# Editing a nanobody against a RelE/ParE family toxin

The target is a bacterial type II toxin-antitoxin system RelE/ParE family toxin.

Target sequence: MKPVHFVGSSREDLRELPESVQETSGFQLFKVQQGKEPDDWKPMPTVGAGVQEIRVREASGAYRVFYVAKFQEAVYVLHVFEKRSQKTA

Starting nanobody, numbered sequentially along the chain: QVQLVESGGRLVQTGGSLRLSCAASGDTSDVFYMGWFRQAPGKEREFVAAISMRRGTTYYADSVAGRFTISRDNAKNTVALQMNSLKPEDTAIYYCAADVWVSDNPMRIYWGQGTQVTVSS

Folding the sequences together gives this model.
Amino acid sequence: MKPVHFVGSSREDLRELPESVQETSGFQLFKVQQGKEPDDWKPMPTVGAGVQEIRVREASGAYRVFYVAKFQEAVYVLHVFEKRSQKTA
Amino acid sequence: QVQLVESGGRLVQTGGSLRLSCAASGDTSDVFYMGWFRQAPGKEREFVAAISMRRGTTYYADSVAGRFTISRDNAKNTVALQMNSLKPEDTAIYYCAADVWVSDNPMRIYWGQGTQVTVSS
């Protein structure tokens, strides 16, 4: 199974989110490491080739984990954030 | 490094019960999930159950839900799998797994050596 490598600030960003979001995201990444799909995901081709997002929704907000899994050596987590209104972002 | 040691695999009859145990040692400060996978002859390794080491949230494969129970002991860094109502299709090598936030960057899965469970009719 492939390791997960965090790019840029994505590890720190994930660790700053609520523990329940970290836990859910971690389990979805655990599925991706097994070669399976997350429970709720979609492709993000406008961000880059092979980029996909894990979608996490909780009472505290909606959260996204952007990743690439096409490489044999690792799963790369590119960006982690809480989704906000486009008018306030 | 994390080392995982499984125990408890043996021959049991259909309908029987068995408890597997797994102990983690080494650099266990950031073990995020521990769990169990199994592999029957000629098949791919499949997920069985997992437990979050911080919050205790459990996850089960559909094929074992209601029959198997995963539990943890954070003081000993161990997890256990209670297997009830065993069926011949549960026959497999059972592997303990740990998903660890390594201090630098990668999140890695560590594997035990496996323990054989055989369910006879």

All structures and binding outcomes here are in silico predictions, not measurements.

## The CDR2 and CDR3 loops

Trial 1 makes Thr57→Gly/Asp99→Leu/Asp104→Tyr, and the modelled interaction gets weaker than with the starting design, our first incumbent. In that design, Asp99 of CDR3 rests against target Phe30, while Thr57 and Asp104 only graze target Glu23 and Arg11, respectively. The variant has no reliable placement on the target, so its contacts cannot tell us which edit is responsible.

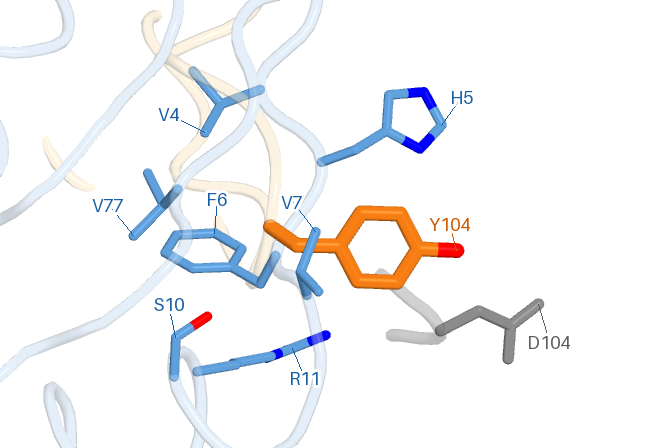
Asp104→Tyr, laid onto the earlier design's pose near target Phe6 and Arg11, with the old side chain gray, the new one orange and target residues blue. Only one of the repeated predictions is pictured each time, with dashes for its possible hydrogen bonds; a bond that most other predictions lack is treated as absent in the text.

With Arg54→Glu/Asn105→Tyr in trial 2, the modelled interface deteriorates. Arg54 in CDR2 forms a salt bridge with target Glu19, though it also sits near the like charge of target Arg15. Asn105 in CDR3 lies against target Phe6 and hydrogen-bonds to its backbone. The variant's pose is uncertain, but trading attraction to Glu19 for repulsion is one plausible cost.

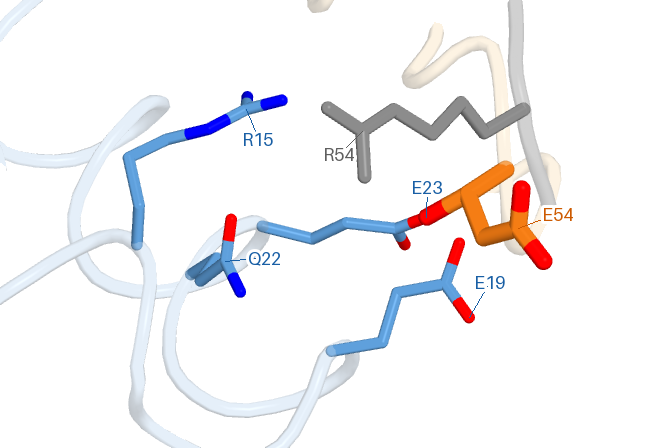
Arg54→Glu with target Arg15, Glu19, Gln22 and Glu23.

Trial 3 is Ser52→Tyr alone, and the modelled interaction gets much stronger. The serine in CDR2 hydrogen-bonds to target Glu23. Tyrosine reaches further, donating a hydrogen bond to target Glu19 while packing against both glutamates. Nearby, binder Phe32 gains contact with target Gly26, Arg54 bonds to target Gln22, and Thr57 takes over from Arg55 in packing against Glu23. The likely lesson is that an acidic helix also offers carbon surface, which a ring can cover while its hydroxyl serves a carboxylate. This becomes the incumbent.

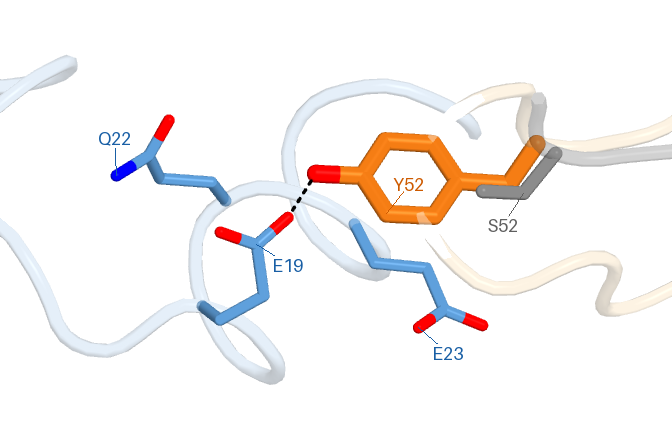
Ser52→Tyr beside target Glu19, Gln22 and Glu23.

The modelled interface deteriorates sharply in trial 4, Arg54→Lys/Asn105→Thr/Met107→Tyr. Lys54 keeps the salt bridge with target Glu19 but drops the bond to target Gln22. Thr105 has no lasting contact, whereas the asparagine bonds to target Phe6 and Arg11. Tyr107 preserves the backbone pairing with Val4 on the target's strand and extends its packing to His5 and Phe6. That extra bulk may displace the neighbouring part of CDR3, though the edits cannot be separated.

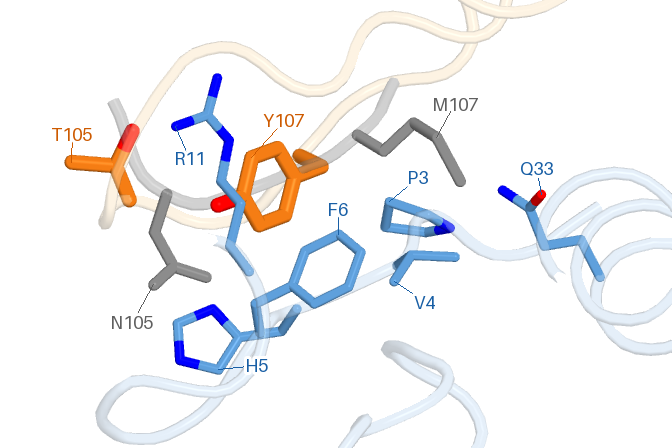
Met107→Tyr and Asn105→Thr along target Pro3 to Phe6, with Arg11 and Gln33.

## The target's helical face

Trial 5 brings Tyr33→Arg/Tyr59→Met, and the modelled interaction becomes far weaker. Both tyrosines pack against target Phe27, and Tyr33, in CDR1, also covers target Gly26 and bonds to the backbone of Glu23. No convincing pose emerges for the variant. Flexible chains, one of them charged, may be poor substitutes for rings on this nonpolar patch.

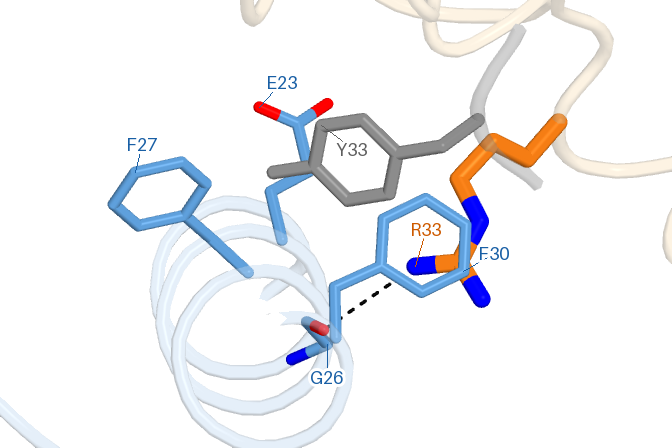
Tyr33→Arg with target Glu23, Gly26, Phe27 and Phe30.

Tyr52→Arg/Asp99→Asn, in trial 6, also leaves the modelled interaction much weaker. It removes the ring lying across target Glu19 and Glu23 and neutralizes the side chain against target Phe30. The new contacts cannot be established with confidence. Arginine looks complementary to the glutamates, but with binder Arg54 and Arg55 already close, it could crowd positive charge into CDR2.

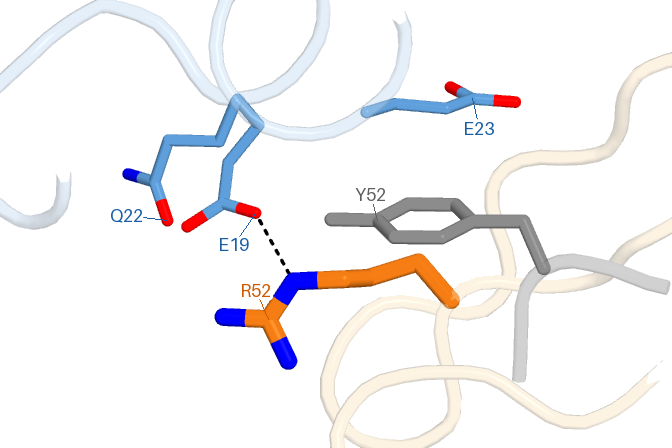
Tyr52→Arg near target Glu19, Gln22 and Glu23.

For Asp30→Pro in trial 7, the modelled interface deteriorates markedly. This CDR1 aspartate forms a salt bridge with target Arg15, while proline makes no persistent contact. Binder Arg54 also loses its bond to target Gln22. Proline restricts the backbone as well as removing a charge, so altered loop shape may matter as much as the missing bridge.

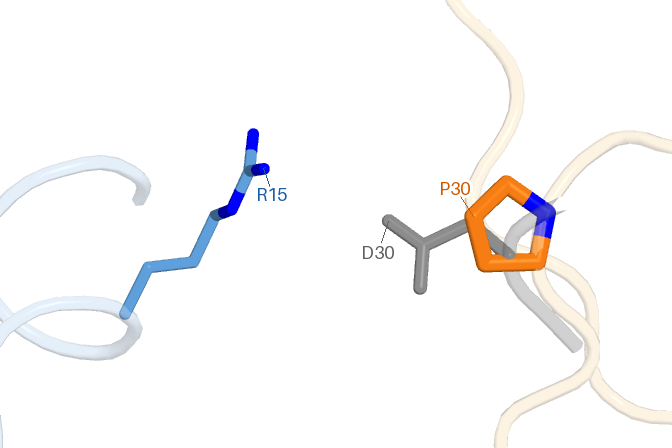
Asp30→Pro and target Arg15.

Trial 8 combines Arg55→Ala/Asp99→Ser/Trp101→Arg, and the modelled interaction gets far weaker. In the incumbent, Arg55 pairs with target Glu23, Asp99 touches target Phe30, and Trp101 of CDR3 packs among target Phe6, Arg11, Leu14 and Arg15. The variant finds no dependable pose. Losing a salt bridge and putting a positive charge beside the target's arginines are both plausible penalties.

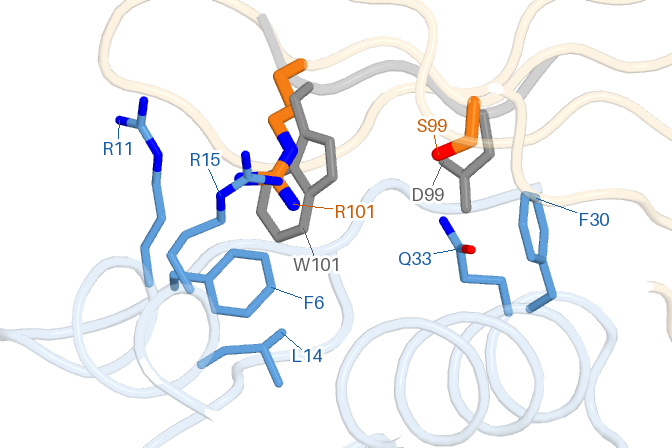
Trp101→Arg and Asp99→Ser with target Phe6, Arg11, Leu14, Arg15, Phe30 and Gln33.

## CDR3 between strand and helix

In trial 9, Asp99→Gln/Pro106→Thr, the modelled interface improves. Gln99 keeps the packing against target Phe30 and adds hydrogen bonds to target Gln33 and the backbone of Gly26. A longer, neutral amide seems well suited here, since it can donate to a backbone carbonyl as aspartate normally cannot. Thr106 packs and hydrogen-bonds with target His5, which proline only brushes, and binder Asn105 now pairs backbone to backbone with target Phe6.

Either edit could drive the gain, and both pass into the new incumbent. The bridge from binder Asp30 to target Arg15 disappears, which suggests that it is dispensable in this setting.

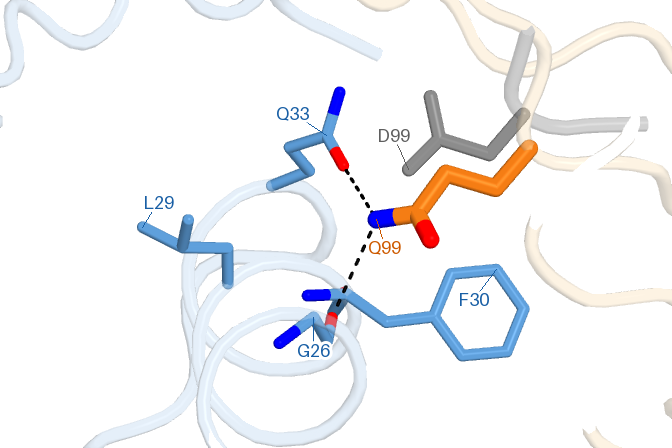
Asp99→Gln among target Gly26, Leu29, Phe30 and Gln33.

Asp104→Ser/Asn105→Thr makes the modelled interaction weaker in trial 10. Position 104 keeps its backbone bond to target Arg11, and position 105 keeps its pairing and packing with target Phe6. Binder Tyr33 loses packing against target Glu23, but the contacts explain little. Removing a negative charge near the target's arginines may contribute.

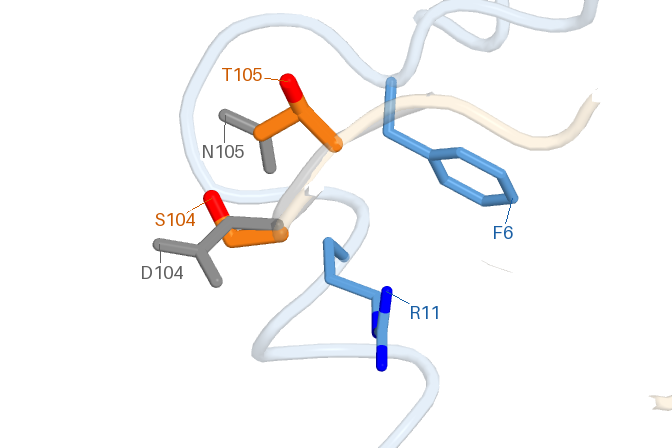
Asn105→Thr and Asp104→Ser beside target Phe6 and Arg11.

Trial 11 introduces Gln99→Trp/Arg108→Trp, and the modelled interface deteriorates badly. Trp108 packs against target Pro3 just as arginine does. Trp99 still touches target Phe30 but gives up the bonds to Gly26 and Gln33, and binder Met107 loses contact with target Leu29. The large ring probably leaves polar partners unsatisfied and pushes its neighbours aside.

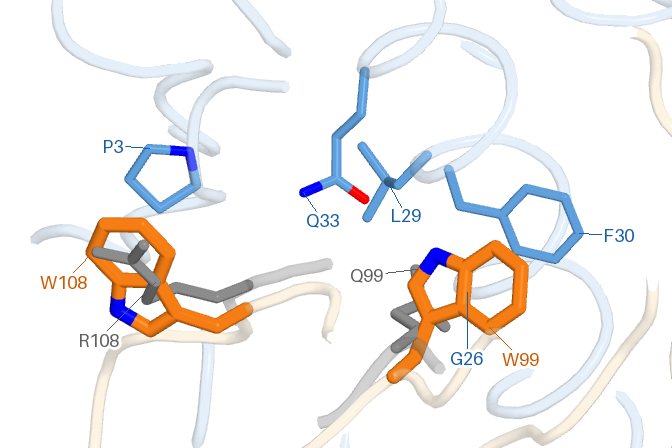
Gln99→Trp and Arg108→Trp with target Pro3, Gly26, Leu29, Phe30 and Gln33.

## Around target Glu23, Phe27 and Phe30

A much weaker modelled interaction follows Tyr33→Asn/Tyr52→Lys in trial 12. Asn33 touches only target Phe30, abandoning the tyrosine's contacts with Glu23, Gly26 and Phe27. Lys52 packs against target Glu23 without forming a salt bridge and loses Glu19. Hydrogen bonds from binder Arg54 and Tyr59 vanish too. As in trial 6, a positive charge at 52 comes with a large loss, hinting that shape matters more here, although neither trial isolates it.

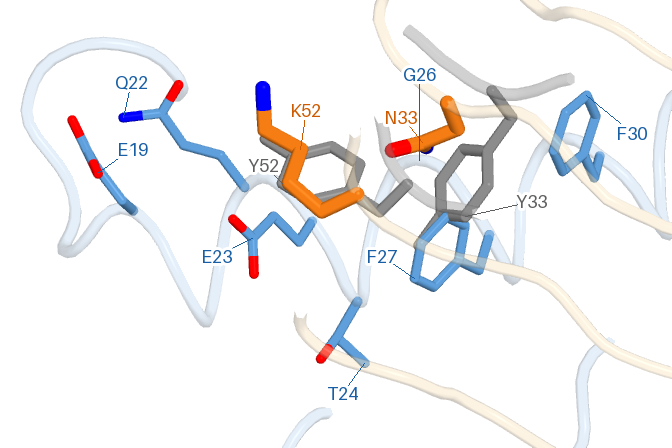
Tyr33→Asn and Tyr52→Lys along the target helix from Glu19 to Phe30.

Trial 13 makes Tyr33→His/Asn105→Thr/Ile109→Val, and the modelled interaction gets stronger. His33 retains the backbone bond to target Glu23 and the packing on Glu23, Gly26 and Phe27, while adding Phe30. Thr105 stays paired with the backbone of target Phe6 but shifts its packing to Arg11. Val109, in CDR3, touches target Met1, Phe30 and Gln33, as isoleucine does.

Binder Ala50 also gains contact with target Phe27, and framework Arg45 bonds through its backbone to target Lys36. Smaller side chains may let the surfaces settle closer, but no edit earns individual credit, and Thr105 has already appeared in weaker variants. All three carry forward in the new incumbent.

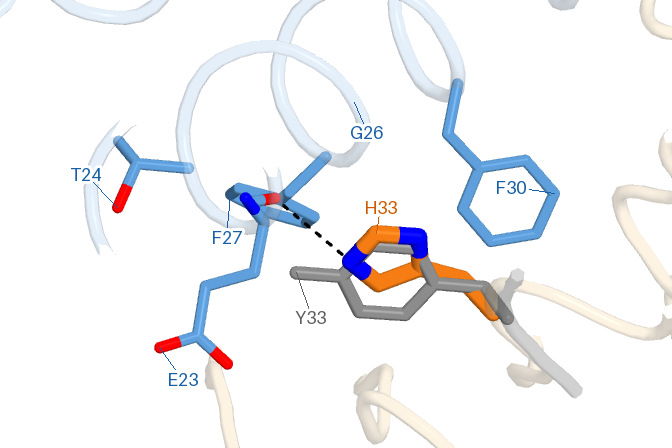
Tyr33→His with target Glu23, Thr24, Gly26, Phe27 and Phe30.

With Gln99→Asn alone in trial 14, the modelled interface deteriorates. Asparagine still bonds to target Gln33 but loses the Gly26 backbone and the packing against Phe30. Binder Phe32 and His33 also lose contact with target Glu23. Because the amide is the same and the chain is just one carbon shorter, reach appears to matter.

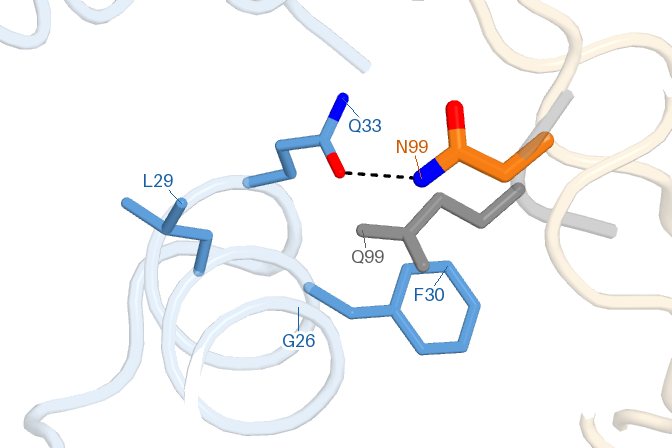
Gln99→Asn near target Gly26, Leu29, Phe30 and Gln33.

Trial 15, Gln99→Phe/Asp104→Leu, gives a far weaker modelled interaction. In the incumbent, Gln99 bonds to target Gly26 and Gln33, and Asp104 now forms a salt bridge with target Arg15. The variant cannot be placed reliably, but neither hydrophobic side chain could supply those polar interactions.

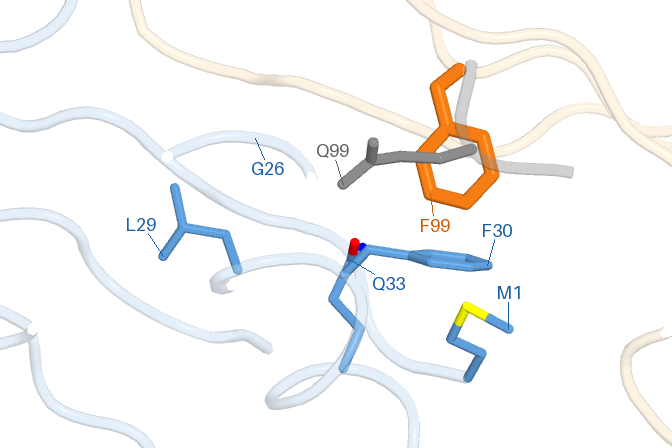
Gln99→Phe with target Met1, Gly26, Leu29, Phe30 and Gln33.

The modelled interface deteriorates steeply with Phe32→Ala/Gln99→Arg in trial 16. Ala32 in CDR1 loses the ring's packing against target Glu23 and Gly26. Arg99 keeps glutamine's hydrogen bonds and its Phe30 contact, yet binder His33 and Ala50 lose their packing on that target residue. The missing ring, the bulkier charged arginine or both may be responsible, so preserving the bonds at 99 is not enough.

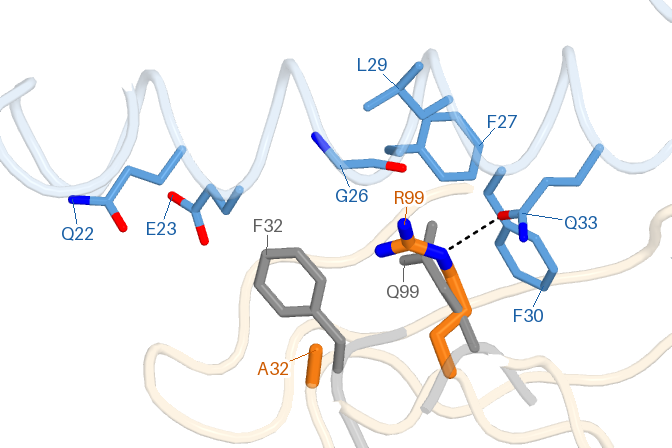
Gln99→Arg and Phe32→Ala along the target helix from Gln22 to Gln33.

In trial 17, Tyr59→Glu/Trp101→Leu, the modelled interaction gets much weaker. Glu59 still touches target Phe27, but sets a carboxylate near an already acidic helix. Leu101 keeps target Arg11 and loses Phe6, and binder Phe32 loses its contacts with the helix. Smaller, nonaromatic replacements probably cover these surfaces less well.

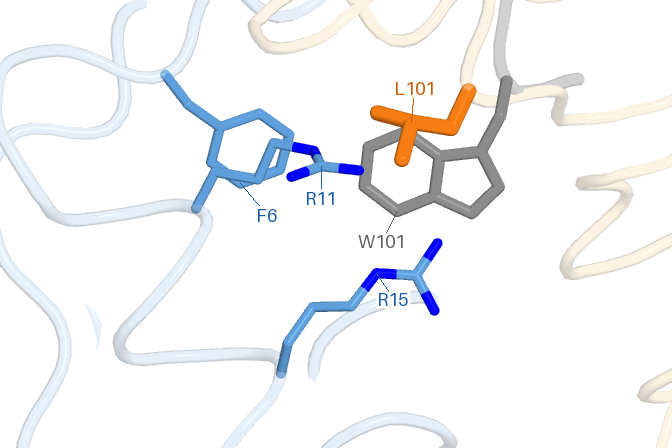
Trp101→Leu with target Phe6, Arg11 and Arg15.

## The whole interface

The best design is the incumbent from trial 13, carrying Tyr33→His/Ser52→Tyr/Asp99→Gln/Asn105→Thr/Pro106→Thr/Ile109→Val. Its modelled interaction is far stronger than that of the starting nanobody, and its pose is predicted with confidence.

Final sequence: QVQLVESGGRLVQTGGSLRLSCAASGDTSDVFHMGWFRQAPGKEREFVAAIYMRRGTTYYADSVAGRFTISRDNAKNTVALQMNSLKPEDTAIYYCAAQVWVSDTTMRVYWGQGTQVTVSS

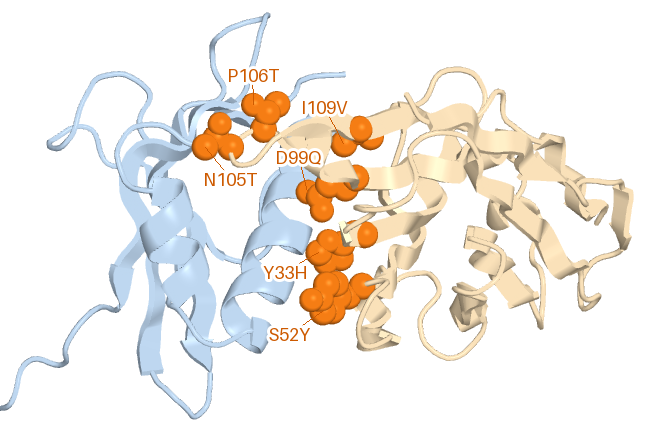
The final complex, with the target pale blue, the binder pale orange and the side chains that differ from the start as orange spheres.

On the target's acidic patch at Glu19 and Glu23, the predictions favor tyrosine at binder position 52, the clearest individual gain, with Arg54 and Arg55 supplying salt bridges. Along target Gly26, Phe27 and Phe30, they favor rings at binder 32, 33 and 59, with histidine or tyrosine at 33. Binder position 99 appears to need glutamine's combination of length and polarity to span target Gly26, Phe30 and Gln33.

At the target's strand, the favored CDR3 pairs its backbone with Val4 and Phe6 through Met107 and Thr105, while Thr106 bonds to His5. Binder Trp101 covers target Phe6 and Arg11, Asp104 offers a negative charge to target Arg15, and Val109 fills the space by target Met1 and Phe30.

The predictions argue against proline at binder position 30 and asparagine in place of Gln99. Less directly, since the evidence comes from combined edits, they disfavor removing the interface's aromatic rings, placing a positive charge at 52 or 101, making 54 or 59 acidic, stripping the charge from 104, and putting bulky or purely hydrophobic side chains at 99.